User: What is the target, and where is the binding site? Here are the sequences.

Target: MATILIVEDNEKNMKLVRDILQHDGHVTLEATTGGEGLRLVAAARPDLVLLDIQLPDMDGIAVLRGIRANPALDATPVLAVSASVMPDERLKVVDSGFDALITKPIQLRQFRETVRRFLHKGRDRTDGTDSQDPPPHTP

Starting binder: MSLKERLLAALRRVIAEMRENGLDSEELELWYDLLKYIEDYDAADEVVEANLAEGRALVEEARRRQ

Reply: The target is a bacterial histidine kinase, possibly just one domain of it. The site spans a helical stretch from K12 to H23, the P105 to Q107 loop, and the helix that follows through R112. The binder is a 66-residue minibinder. All structures and binding effects here are computed estimates, and none has been checked by experiment.

User: Each mutant is compared with the incumbent, the best design so far. What does E to W at position 46, in the binder's third helix, do?

Reply: The starting design has no reliable placement on the target, so E46 has no assignable partners. The mutant is a poorer predicted binder and also lacks a placement, leaving the cause unclear.

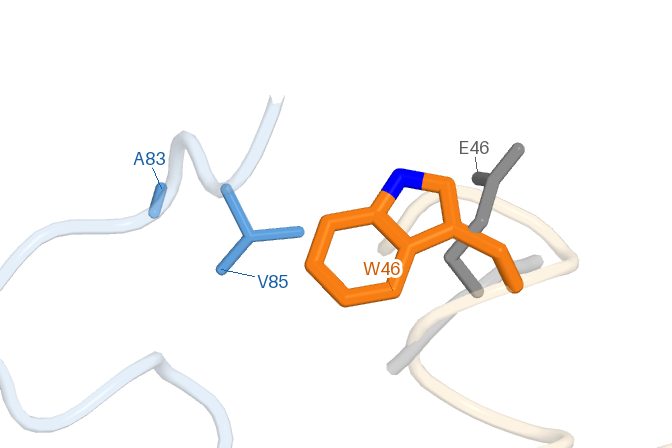
E to W at position 46 near target A83 and V85, with the old side chain gray, the new one orange and target residues blue. Dashes in these pictures mark polar contacts in a single prediction; the discussion ignores those that don't recur across predictions.

User: And L to D at position 30, in the second helix?

Reply: L30 has no established contacts either. The predicted effect is negative, and with the docking still uncertain, no interaction explains it.

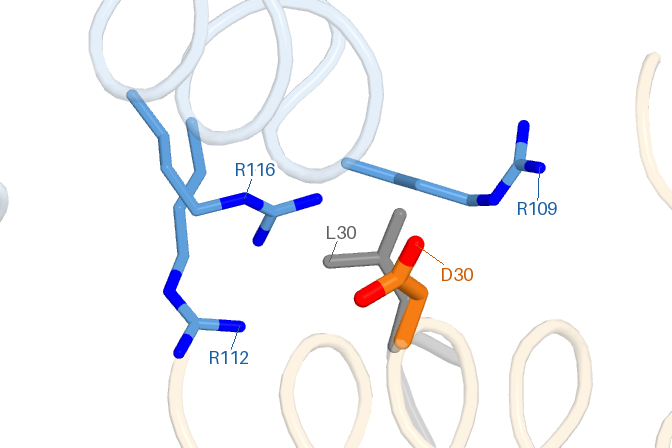
L to D at position 30, with target R109, R112 and R116.

User: What about E to D at position 54, in the third helix?

Reply: E54's partners are likewise unknown. Shortening the acid leaves predicted binding about the same and the pose unresolved.

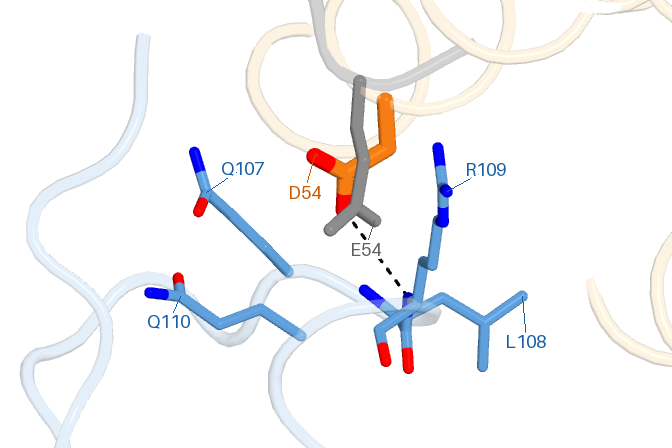
E to D at position 54, with target Q107 through Q110.

User: And L to H at position 34, in the second helix?

Reply: L34 cannot be placed against the target. The predicted effect is roughly neutral, which says little while neither design docks convincingly.

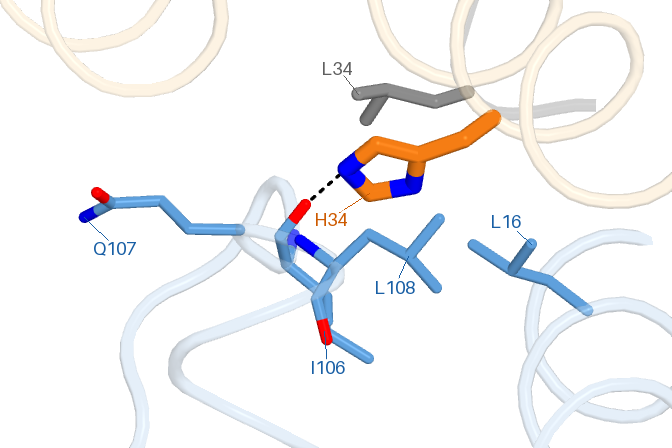
L to H at position 34, with target L16, I106, Q107 and L108.

User: Suppose L to D at position 30 comes with Y to S at position 41.

Reply: Neither second-helix residue has defined partners beforehand. This mutant is a far better predicted binder and becomes the incumbent. A credible pose appears, with D30 forming a salt bridge to target R112 and S41 resting against target K15 and L16. Since D30 alone was unfavorable, removing the bulky tyrosine probably matters, either by itself or together with D30.

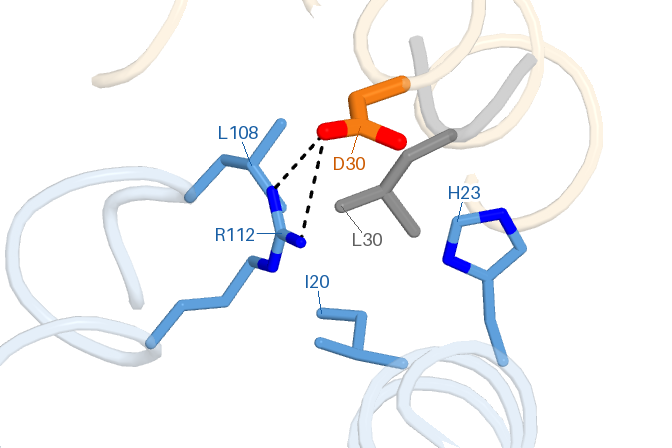
L to D at position 30, with target I20, H23, L108 and R112.

User: What about S to Y at position 41 with V to D at position 47?

Reply: S41 touches target K15 and L16, while V47, in the third helix, meets L16 and P105. The predicted effect is strongly negative, and the pose becomes unreliable. Tyrosine may crowd the target, or aspartate may bury a charge against nonpolar residues; the pair cannot separate these explanations.

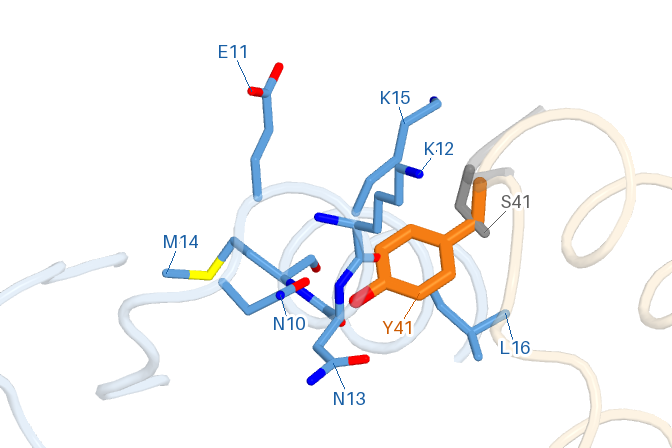
S to Y at position 41, overlaid on the earlier pose, with target N10 through L16.

User: And Y to I at position 37?

Reply: Y37, in the second helix, lies against target D19, I20 and H23. The mutant is a better predicted binder, so I37 is carried forward. It contacts I20, H23 and L108, suggesting that a compact hydrophobe suits this patch.

The surroundings shift too. The salt bridge to target R112 passes from binder D30 to D33, L34 reaches target R109, and I38 reaches L108. Meanwhile binder W31 leaves L108 and S41 leaves K15.

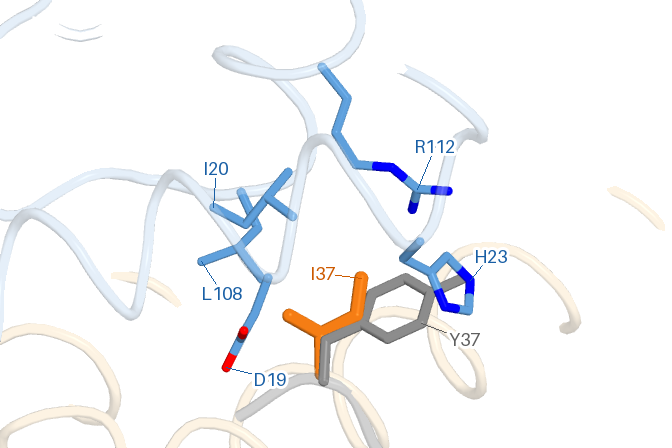
Y to I at position 37, with target D19, I20, H23, L108 and R112.

User: How does A to I at position 43 fare?

Reply: A43 sits in a binder loop and just grazes target L16. The substitution gives a much poorer predicted binder. I43 packs against L16, but binder E46 loses target P105, so the extra bulk may displace the third helix.

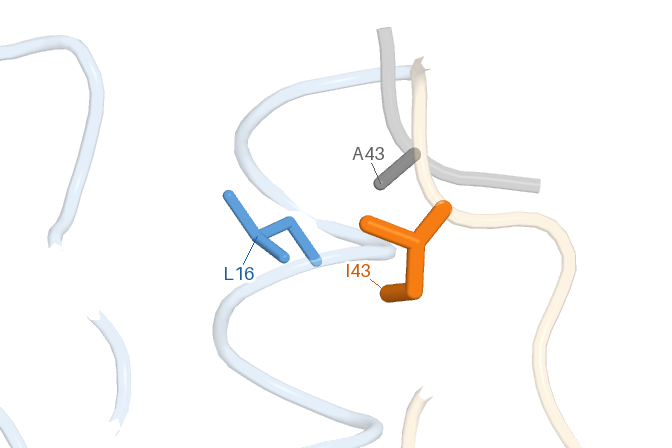
A to I at position 43, with target L16.

User: What about S to Q at position 41 with N to T at position 51?

Reply: S41 now contacts target L16 and D19. N51, in the third helix, hydrogen-bonds to the backbone of target I106 and L108 and lies against Q107. The predicted effect is sharply negative, with no dependable pose left. Glutamine may be too long, or threonine too short to reach that backbone, but neither is tested alone.

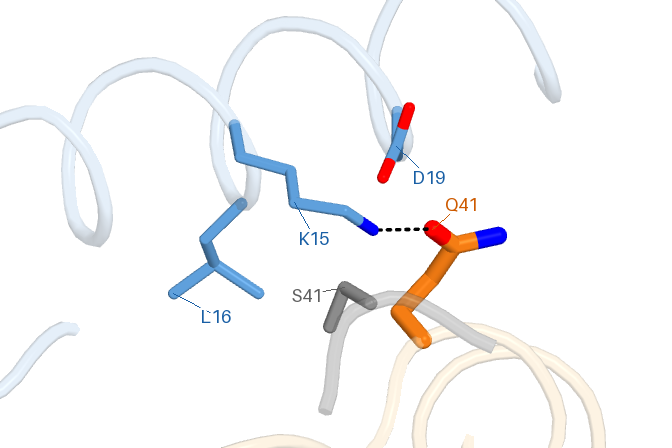
S to Q at position 41, with target K15, L16 and D19.

User: And I to F at position 37?

Reply: I37 touches target I20, H23 and L108. This mutant is a far poorer predicted binder. F37 keeps those partners and adds L16 and D19. Binder V47 and N51 gain packing on L108, and E54 on Q107, while S41 loses D19. Added contacts need not mean a better fit: the ring may force a less favorable seating.

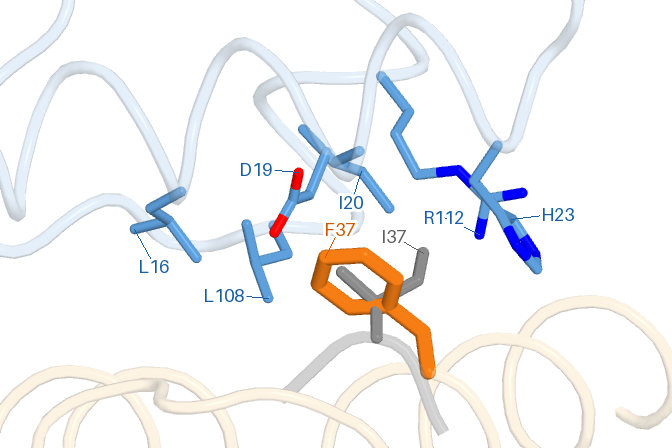
I to F at position 37, with target L16, D19, I20, H23, L108 and R112.

User: What does I to F at position 38 do?

Reply: I38, in the second helix, rests on target L108. The predicted effect is large and negative. F38 still meets L108, but binder E46 comes away from P105, perhaps because the ring props the interface apart.

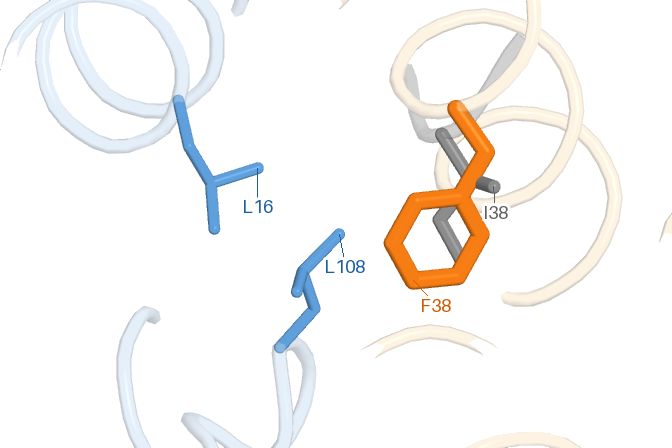
I to F at position 38, with target L16 and L108.

User: And I to L at position 37?

Reply: I37's partners remain target I20, H23 and L108. Predicted binding is essentially unchanged, and the incumbent stays. L37 keeps H23 and L108 but not I20, so similar size and hydrophobicity seem to matter more than exact branching.

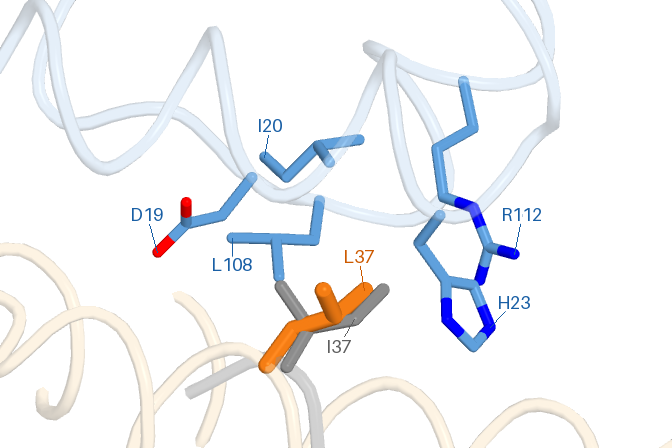
I to L at position 37, with target D19, I20, H23, L108 and R112.

User: How about V to L at position 47?

Reply: V47 packs against target L16. The mutant is a much poorer predicted binder and no longer has a trustworthy pose. Leucine is only one carbon larger, which suggests little spare room here.

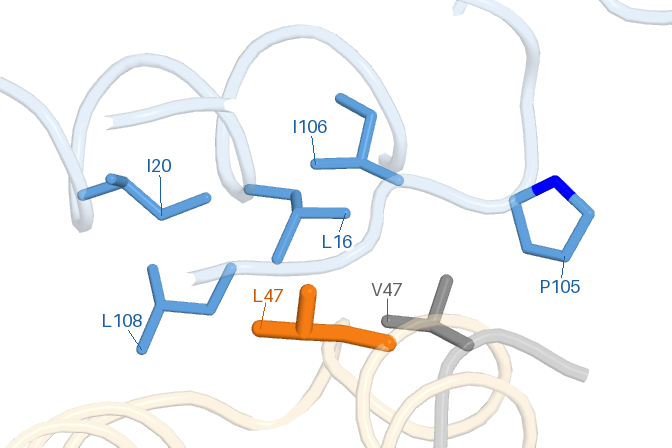
V to L at position 47, with target L16, I20, P105, I106 and L108.

User: What about I to T at position 37?

Reply: Again the isoleucine starts against target I20, H23 and L108. The predicted effect is negative. T37 contacts D19, I20 and L108 but loses H23, and binder D33 loses its salt bridge to R112. A smaller, polar residue probably covers this nonpolar patch less well.

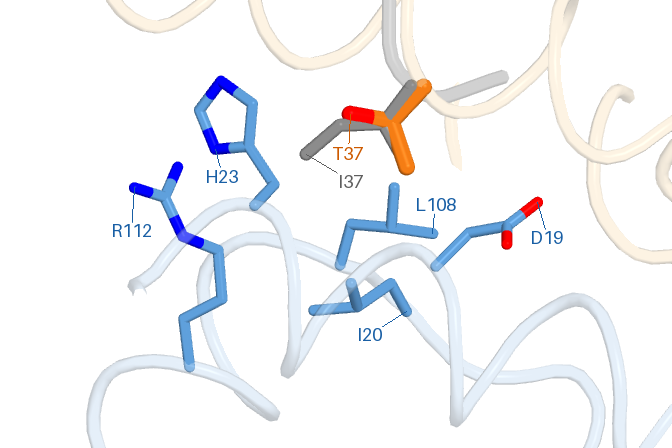
I to T at position 37, with target D19, I20, H23, L108 and R112.

User: And E to F at position 46?

Reply: E46 lies against target P105. The result is a far poorer predicted binder whose placement is uncertain. Tryptophan was also unfavorable here in the starting design, so large aromatics may fit badly, or the acid may be useful.

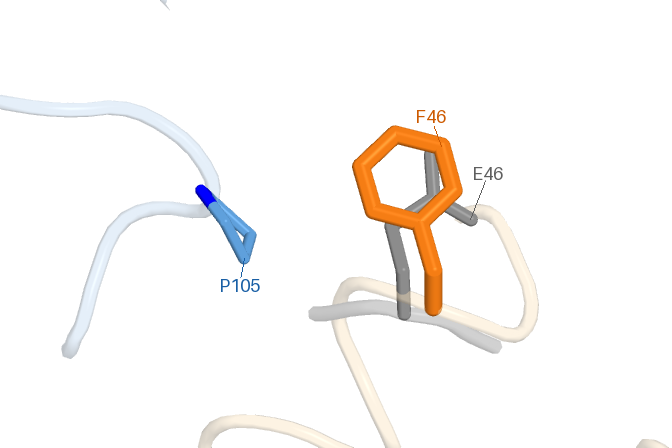
E to F at position 46, with target P105.

User: What does L to I at position 34 do?

Reply: L34 touches target L108 and R109. The predicted effect is strongly positive, and this mutant becomes the incumbent. I34 has the same partners, so the contacts do not explain the gain; branching nearer the backbone may simply fit more closely.

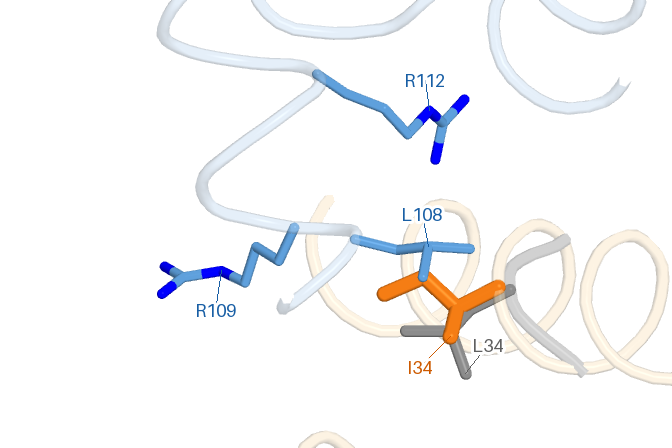
L to I at position 34, with target L108, R109 and R112.

User: Which design is best overall?

Reply: It carries L to D at position 30, L to I at position 34, Y to I at position 37 and Y to S at position 41. It is a far better predicted binder than the start, with a confidently modeled interface.

Final binder: MSLKERLLAALRRVIAEMRENGLDSEELEDWYDILKIIEDSDAADEVVEANLAEGRALVEEARRRQ

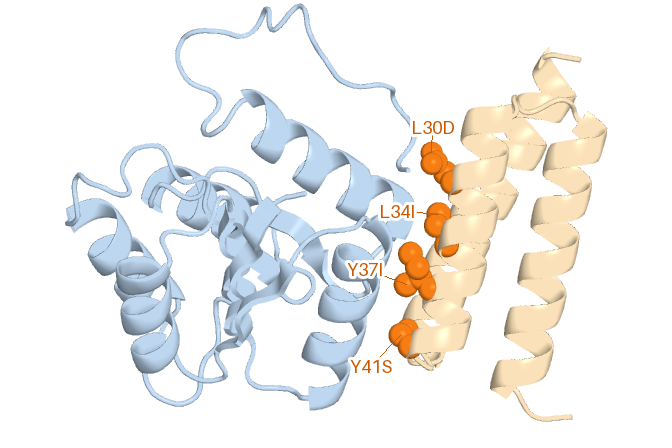
The final complex, with the target pale blue, the binder pale orange and the substituted side chains as orange spheres.

User: So what does this target want from a binder?

Reply: The predictions favor an aliphatic core from the binder's second helix: isoleucine at 34 against target L108 and R109, isoleucine or leucine at 37 by H23 and L108, and isoleucine at 38 on L108. Near target L16, they favor small residues, namely binder S41, A43 and V47, though serine's contribution is never isolated.

Around that core, binder D33 pairs with target R112 and hydrogen-bonds to H23, E54 pairs with R109, and N51 hydrogen-bonds to the I106 and L108 backbone. Binder W31 packs on R109, and E46 and A50 cover P105. These are modeled contacts whose individual value is mostly untested, and D30 no longer makes its salt bridge.

The predictions argue against aromatics at binder positions 37, 38 and 46, threonine at 37, and extra bulk at 43, 47 and probably 41.